# Tuning a nanobody against an alphaproteobacterial metal-binding protein

The target is a metal-binding protein from Alphaproteobacteria, or possibly one domain of it.

Target sequence: MSAPEPAAVELLVCTTCKRRQPADPDAPRPGSLLHDAVRAHGLPEGVRLVPVECLSACSSGCTVALRGPGRWTYVYGNLDETTGAPIIAEGARAYRDAPDGLVPWRQRPEHFRKNCIARIPPMEALK

Starting nanobody (VHH): EVQLVESGGGLVQAGGSLRLSCVASGIDIRHYGMAWYRQPPGNERDWVATILYDLEYYADSVKGRFTVSRDNAKNTLYLQMNSLEPEDTATYYCWDYRNNIWGQGTLVTVSS

Co-folded model of the target and the binder:
Amino acid sequence: MSAPEPAAVELLVCTTCKRRQPADPDAPRPGSLLHDAVRAHGLPEGVRLVPVECLSACSSGCTVALRGPGRWTYVYGNLDETTGAPIIAEGARAYRDAPDGLVPWRQRPEHFRKNCIARIPPMEALK
Amino acid sequence: EVQLVESGGGLVQAGGSLRLSCVASGIDIRHYGMAWYRQPPGNERDWVATILYDLEYYADSVKGRFTVSRDNAKNTLYLQMNSLEPEDTATYYCWDYRNNIWGQGTLVTVSS
């Protein structure tokens, strides 16, 4: 087996996100649970799972982002750690297949259509 | 309507074992994150264990002694508690991450 190719896109998952969980510093946070659930569910080839400690969107948690070279970056919120993984995987596949990261509206999961927090142009477009 | 009902608590000697049950209705626990918490007398609720799909998480104080599991056919969450210590005395609650629903609790008393 040759070395894997570099991932075309990354899925960032905020692992410190809180939702409807009683405060207890020892309990796993909903964002950490979501990260682990996405890992267990599996992502399409070419999508790399990246845990991050904070996306500064705690009031809109759980929060993920999709980014890649030459692509618009999308930040999505209000994801449920118990049901979010298949939604995220479907959305990540569509995002990976869009070379500029601009998935046609009707091809996005309903959750992604309703819960986009931010759209950030690719670095190369800022001149 | 989502409802959780705990059972299986009781009085047990230190070193003993108990299995707690939490029967759920109104949700299919196969697809939900579920947790056990406990509230020692006069204290706040403390997290004990979480299960999400096949992923299991334990508080350090119970790791190696307690096991969380579920029976999807019976829609029931379990907590197997072994090597019980007096410090494990508490009311034990099951909890549903998605709906933020608690059961009524079941009391476990561990005598020395």
């Amino acid at each position: 087996m040759s070395a894997p190719e570099p991932a075309a896109v990354e899925l960032l998952v905020c692992t410190t996100c809180k939702r409807r969980q009683p405060a207890d510093p020892d309990a796993p946070r909903p964002g950490s649970l979501l990260h682990d659930a996405v890992r267990a569910h599996g992502l399409p080839e070419g999508v790399r799972l990246v845990p991050v400690e904070c996306l500064s969107a705690c009031s809109s948690g759980c929060t993920v982002a999709l980014r890649g070279p030459g692509r618009w970056t999308y930040v999505y919120g209000n994801l449920d750690e118990t049901t979010g993984a298949p939604i995220i995987a479907e959305g990540a596949r569509a995002y990976r297949d869009a070379p500029d990261g601009l998935v046609p509206w009707r091809q996005r999961p309903e959750h992604f259509r309703k819960n986009c927090i931010a759209r950030i142009p690719p670095m190369e477009a800022l001149k | 309507e989502v409802q959780l009902v705990e059972s299986g608590g009781g009085l047990v000697q230190a070193g003993g074992s108990l299995r707690l049950s939490c029967v759920a209705s109104g949700i299919d626990i196969r697809h939900y994150g579920m947790a056990w918490y406990r509230q020692p007398p006069g204290n706040e609720r403390d997290w004990v264990a979480t299960i999400l799909y096949d992923l299991e998480y334990y508080a350090d104080s119970v790791k190696g002694r307690f096991t969380v599991s579920r029976d999807n056919a019976k829609n029931t969450l379990y907590l197997q508690m072994n090597s019980l210590e007096p410090e494990d005395t508490a009311t034990y609650y099951c909890w549903d991450y998605r709906n933020n629903i608690w059961g009524q609790g079941t009391l476990v008393t561990v005598s020395s």

The site spans a target loop rich in charges and prolines (R20 to P28), a helix carrying L33, D36 and A37, and a second loop around D80 and T82. Numbering is sequential along each chain, with no antibody scheme.

Nothing here is measured: the structures are predicted, and every gain or loss reflects a model's assessment of the interface. All mutations are in the binder. Each mutant is built on and compared with the reference, the best design so far.

## 1. G33R, Y53F and R98Y

G33 in CDR1 grazes target T82. Y53 in CDR2 packs against target A37 and hydrogen-bonds to the T82 backbone, while R98 in CDR3 forms a salt bridge with target D80.

The result is a predicted loss, with no reliable pose. Giving up the salt bridge or crowding a glycine's place with arginine could be responsible.

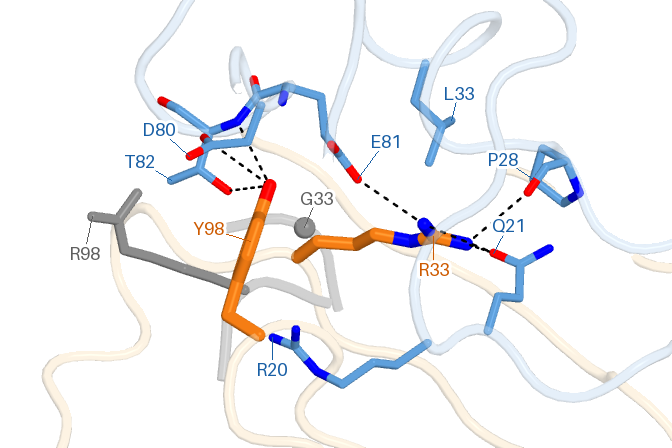
R98Y and G33R near target D80, E81 and T82, with old side chains gray, new ones orange and target residues blue. Only one of the repeated predictions is pictured each time, with dashes for its possible hydrogen bonds; the text counts only contacts that most of the models share.

## 2. L55W, Y57N and Y97F

In CDR2, L55 rests on target D36, and Y57 hydrogen-bonds to that aspartate while covering target P28 and L33. Y97 in CDR3 also touches target L33.

This mutant brings a predicted loss and cannot be placed confidently. Asparagine probably cannot replace the broad ring of Y57, though the other mutations may contribute.

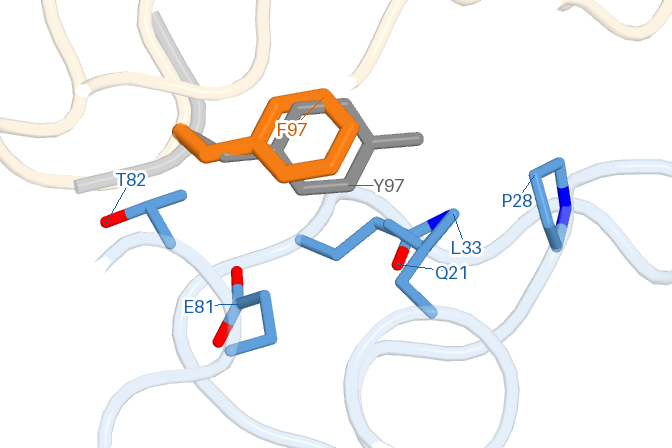
Y97F, laid onto the reference pose, near target Q21, P28 and L33.

## 3. Y53H, W95E and Y97W

Y53 contacts target A37 and T82, and Y97 meets target L33. W95 in CDR3 lies against target R20, Q21 and P22.

A predicted loss follows, without a dependable pose. One plausible cause is that glutamate lacks the flat surface tryptophan offers the target loop.

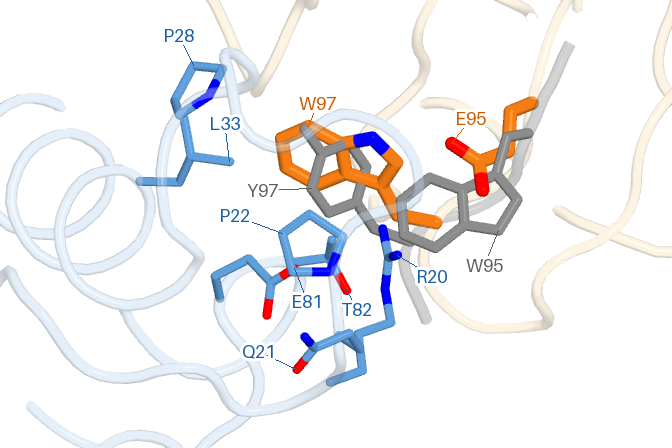
Y97W and W95E near target R20, Q21, P22 and L33.

## 4. L52Y and Y57W

L52 in CDR2 sits between target L33 and T82. Y57 covers target P28 and L33 and hydrogen-bonds to D36.

The pair gives a predicted loss, and the pose becomes uncertain. Both side chains grow, which may crowd the target helix, and position 57 loses its hydroxyl.

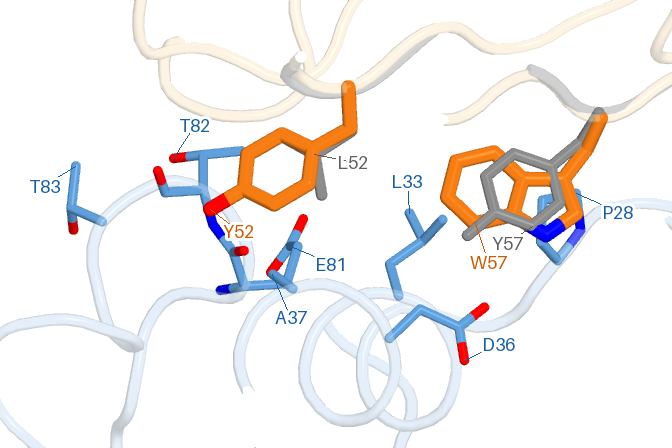
Y57W and L52Y, laid onto the reference pose, near target L33, D36 and T82.

## 5. Y32H and Y53L

Y32 in CDR1 only brushes target T82. Y53 packs on target A37 and bonds to the T82 backbone.

Here there is a predicted gain, and both mutations enter the reference. H32 still brushes target T82, and L53 only grazes A37. Binder H31 gains a backbone hydrogen bond to target T82, and framework Y37 reaches target A23. The Y53 hydrogen bond is thus dispensable, and smaller side chains may let CDR1 settle closer.

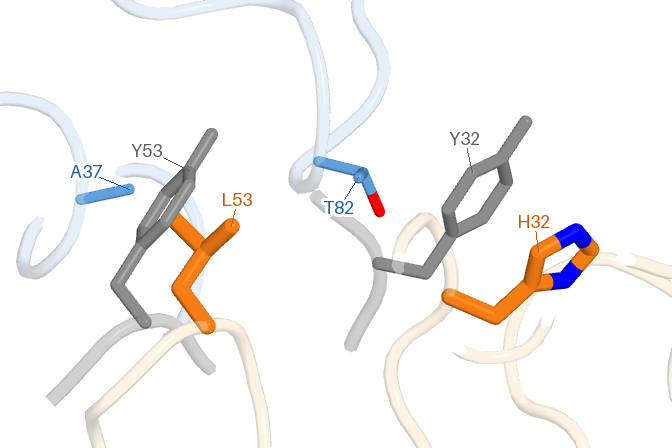
Y53L and Y32H near target A37 and T82.

## 6. T50I

T50 in CDR2 packs against target P28 and L33.

This lone mutation causes a predicted loss and leaves no trustworthy pose. Isoleucine looks suited to such nonpolar neighbors, so the space may be too tight, or the threonine hydroxyl may matter.

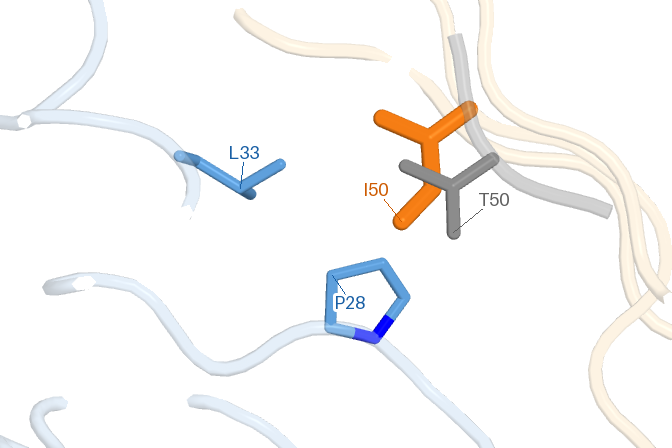
T50I beside target P28 and L33.

## 7. N99D

N99 in CDR3 makes marginal contact with target R20.

The outcome is a predicted loss, with no convincing placement. An acid near arginine might seem attractive, and the contacts do not explain the result.

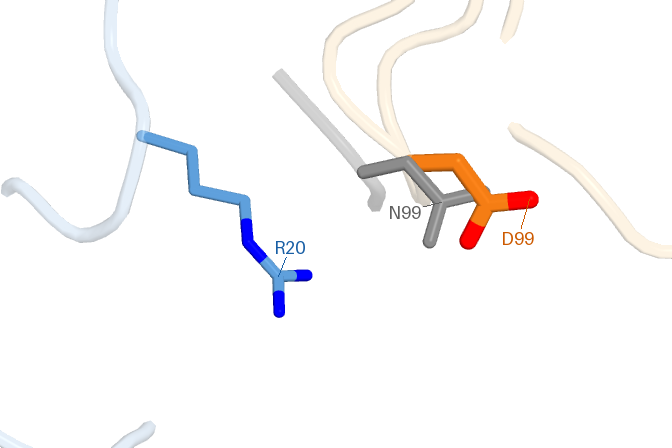
N99D near target R20.

## 8. G33A, L55M and N99T

G33 and N99 lightly touch target T82 and R20, respectively, and L55 packs on target D36.

Together they yield a predicted gain and are all kept. A33 grazes target L33 and E81, M55 stays on D36, and T99 has no stable contact. Binder Y97 gains a backbone hydrogen bond to target R19. R98 now packs on target T82, which loses its H31 bond and L52 contact. The benefit may come from this reseating, but no single mutation can be credited.

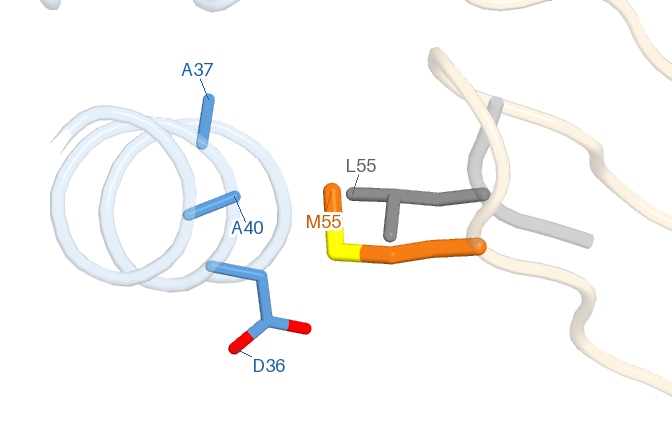
L55M near target D36, A37 and A40.

## 9. D28I, D54E and M55L

Neither D28 in CDR1 nor D54 in CDR2 steadily touches the target. M55 lies on target D36.

Predicted binding is essentially unchanged, so the reference stays. I28 and E54 remain off the interface, and L55 keeps the packing. Target T82 regains binder H31 and L52 but loses R98, perhaps an even trade.

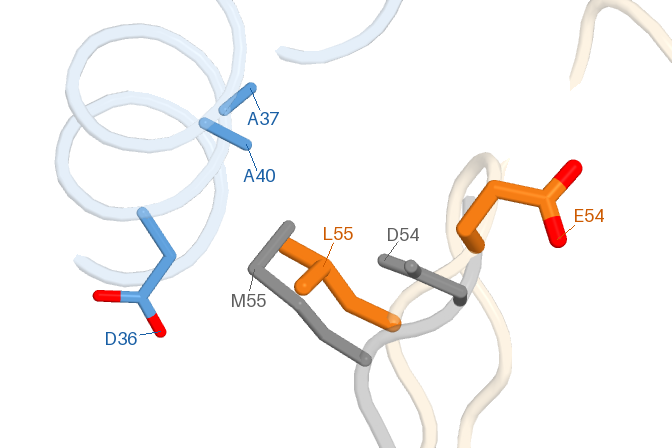
M55L and D54E with target D36, A37 and A40.

## 10. L52T and M55R

L52 contacts target L33, and M55 contacts target D36.

These mutations produce a predicted loss. T52 touches target L33 and T82, and R55 packs on D36 without forming a salt bridge. The H31 bond to target T82 returns, but the Y97 bond to target R19 and the R98 packing on T82 disappear. More polar side chains may suit this part of the helix less well.

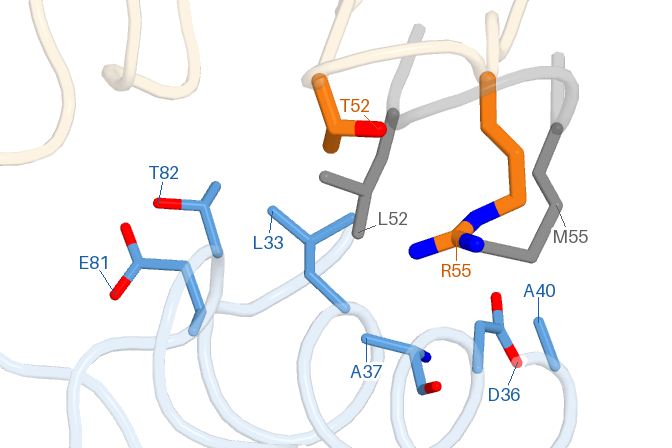
M55R and L52T near target L33, D36 and T82.

## 11. H32L and Y97V

H32 skims target T82. Y97 packs on target P30 and L33, makes a backbone hydrogen bond to R19, and bonds to the P28 backbone.

The predicted loss is large, and no credible pose emerges. Valine has neither tyrosine's reach nor its hydroxyl, making Y97V the likelier cause, although it is not tested alone.

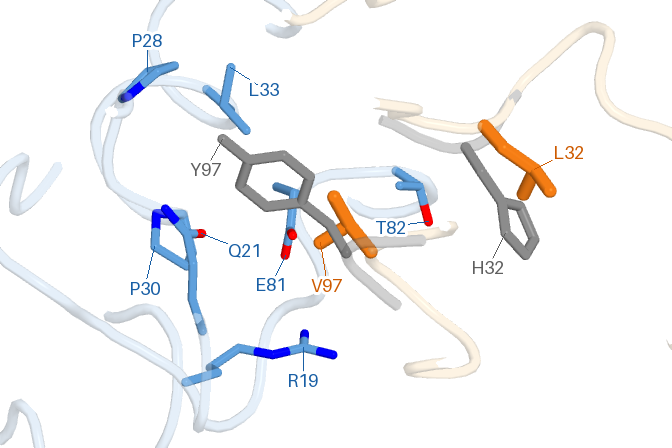
Y97V and H32L near target R19, P28, P30, L33 and T82.

## 12. L52I

L52 packs against target L33.

The swap is neutral in the prediction and is not kept. I52 adds target E81, binder A33 packs on E81 and gains a backbone hydrogen bond to T82, and L53 meets T82 as R98 leaves it. Additional contacts do not guarantee a predicted gain.

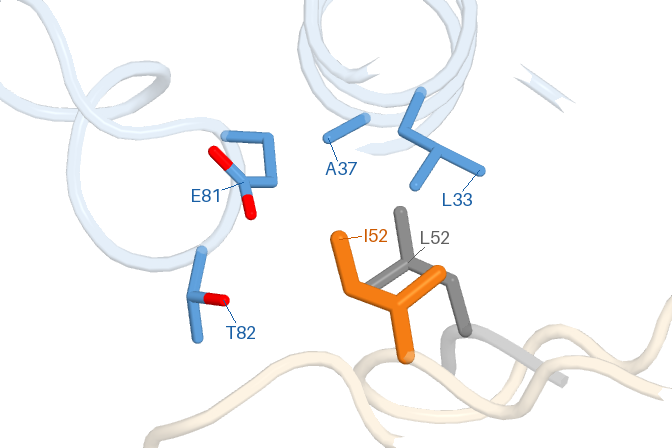
L52I among target L33, E81 and T82.

## 13. H31N

H31 in CDR1 makes only glancing contact with target T82.

A predicted gain makes this mutant the reference. N31 touches target T82 just as lightly, so the contacts offer no explanation, although the improvement belongs to this one mutation.

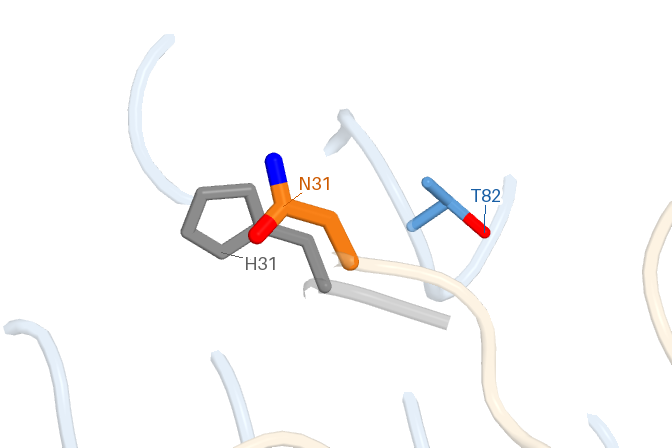
H31N near target T82.

## 14. T50K, L52K and Y97H

T50 packs on target P28 and L33, and L52 now on L33 and E81. Y97 covers target P30 and L33, with hydrogen bonds to R19, Q21 and P28.

This combination suffers a large predicted loss, with no reliable pose. All three positions meet target L33, and surrounding a leucine with charged or polar groups is probably costly.

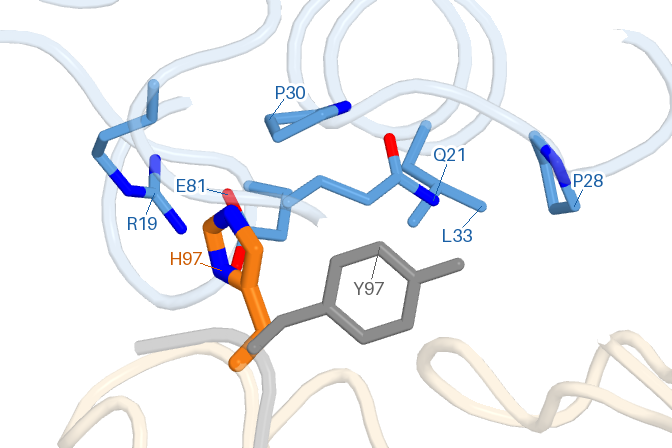
Y97H, laid onto the reference pose, near target R19, Q21, P28, P30 and L33.

## 15. Y97E and T99K

Y97 links target R19, Q21, P28, P30 and L33, whereas T99 just grazes target R20.

The mutant shows a large predicted loss. E97 forms a salt bridge with target R19 and a backbone hydrogen bond to R20, but sits near the like-charged E81. K99 still grazes target R20. Binder M55 gains target A37, while T50, W95 and R98 lose target L33, Q21 and T82, respectively. The salt bridge apparently cannot repay the missing ring and its hydrogen bonds.

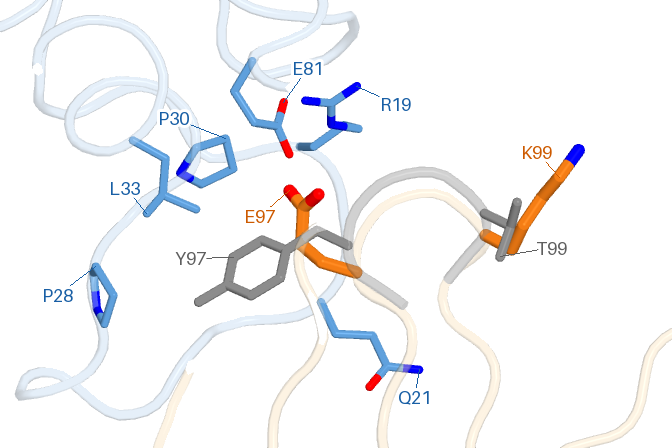
Y97E and T99K with target R19, Q21, P30 and E81.

## 16. I29V and L52I

I29 in CDR1 has no lasting target contact. L52 packs on target L33 and E81.

The pair delivers a predicted gain, and both are carried forward. V29 stays off the target, while I52 adds target T82. That threonine also gains a backbone hydrogen bond with binder A33 and packing from L53, but loses R98. M55 extends to target A37. Because L52I alone was neutral earlier, its value may depend on V29 or N31.

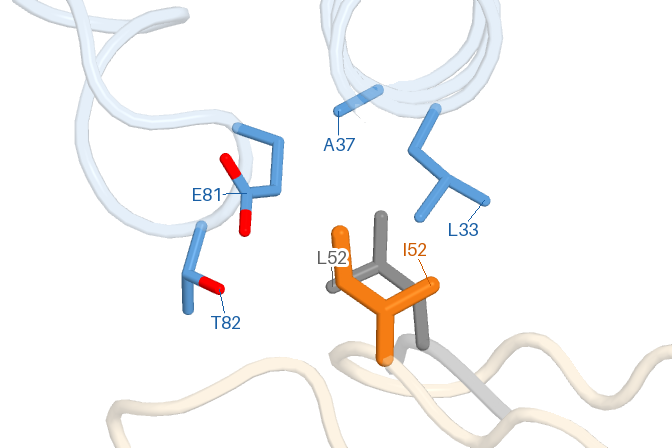
L52I with target L33, A37, E81 and T82.

## 17. N31H, I52V and M55L

N31 brushes target T82, I52 spans target L33, E81 and T82, and M55 covers target D36 and A37.

The model returns a predicted loss. V52 no longer reaches target T82, nor L55 target A37. H31 and R98 hydrogen-bond to target T82, but binder A33 loses its bond there, and Y97 loses those to target R19 and Q21. Shorter CDR2 side chains may loosen the fit, though the reversal of H31N could also count.

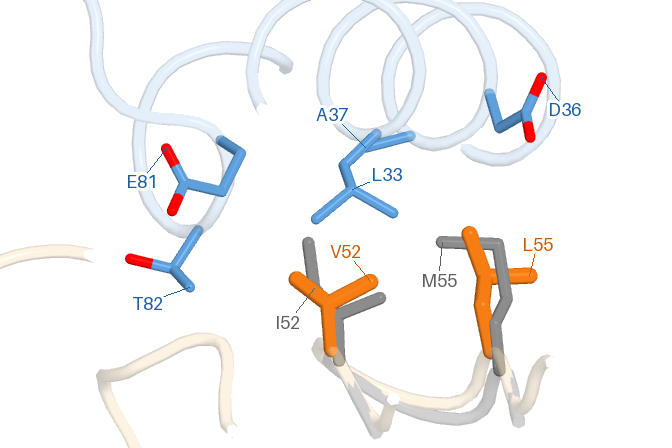
I52V and M55L near target L33, D36, A37 and T82.

## 18. I52L and M55L

I52 touches target L33, E81 and T82, and M55 touches target D36 and A37.

Restoring both leucines leads to a predicted loss. L52 keeps the same partners and N31 gains a backbone hydrogen bond to target T82, but L55 misses target A37. Methionine's reach or isoleucine's shape may matter in this setting, although a mutant carrying M55L was neutral earlier.

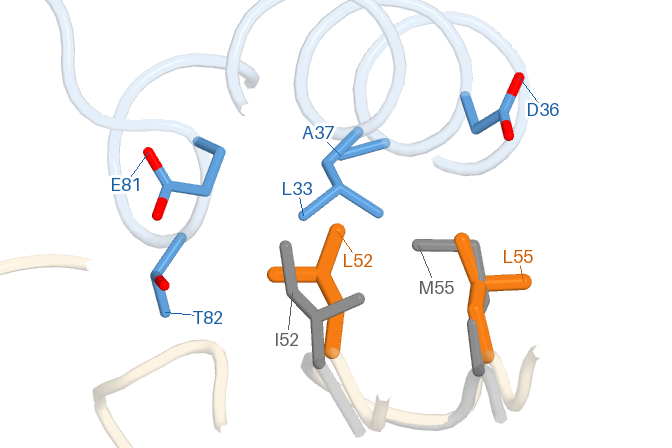
I52L and M55L near target L33, D36, A37 and E81.

## 19. N31S, T50I and L53P

N31 grazes target T82, L53 packs against it, and T50 lies on target P28 and L33.

A large predicted loss results, and the pose is unresolved. T50I was already unfavorable alone, and proline may additionally distort CDR2.

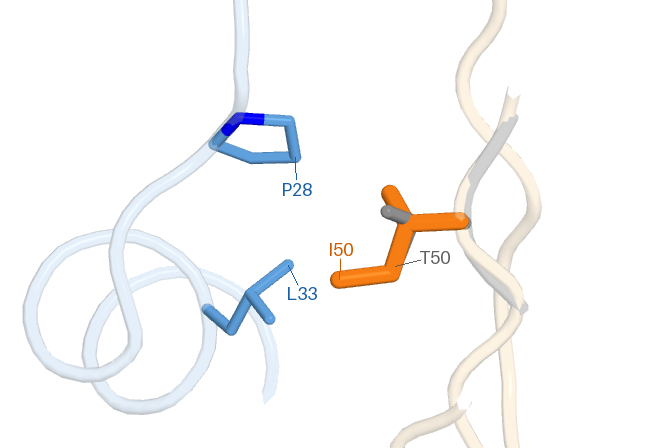
T50I, laid onto the reference pose, beside target P28 and L33.

## What this target wants from a binder

The best design is mutant 16, a large predicted gain over the start, with a confidently modelled interface. It carries I29V, H31N, Y32H, G33A, L52I, Y53L, L55M and N99T.

Final sequence: EVQLVESGGGLVQAGGSLRLSCVASGIDVRNHAMAWYRQPPGNERDWVATIILDMEYYADSVKGRFTVSRDNAKNTLYLQMNSLEPEDTATYYCWDYRTNIWGQGTLVTVSS

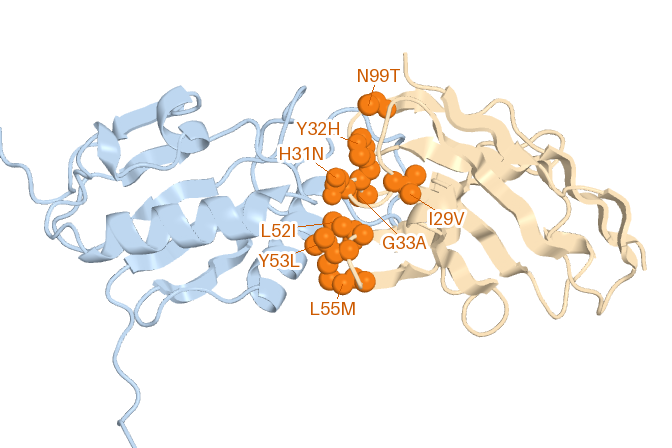
The final complex, with the target pale blue, the binder pale orange and side chains that differ from the start as orange spheres.

The predictions favor keeping an aromatic core. Binder Y97 and Y57 cover target L33 and nearby prolines while hydrogen-bonding to the loop and D36, respectively. W47 lies along target D24 to P28, and Y37, W95 and W102 meet target P22, although the framework residues among these are never varied. R98 supplies the salt bridge to target D80.

Around that core, they favor modest side chains: threonine at binder position 50, aliphatic I52 and L53 against target T82, flexible M55 on the target helix, and small A33 beside target E81 and T82. Asparagine is preferred to histidine at binder position 31, for reasons the contacts leave open.

They disfavor isoleucine at binder position 50 and aspartate at 99. With less certainty, since these mutations come in groups, they also argue against replacing Y57, W95, Y97 or R98, and against adding bulk or charge around target L33.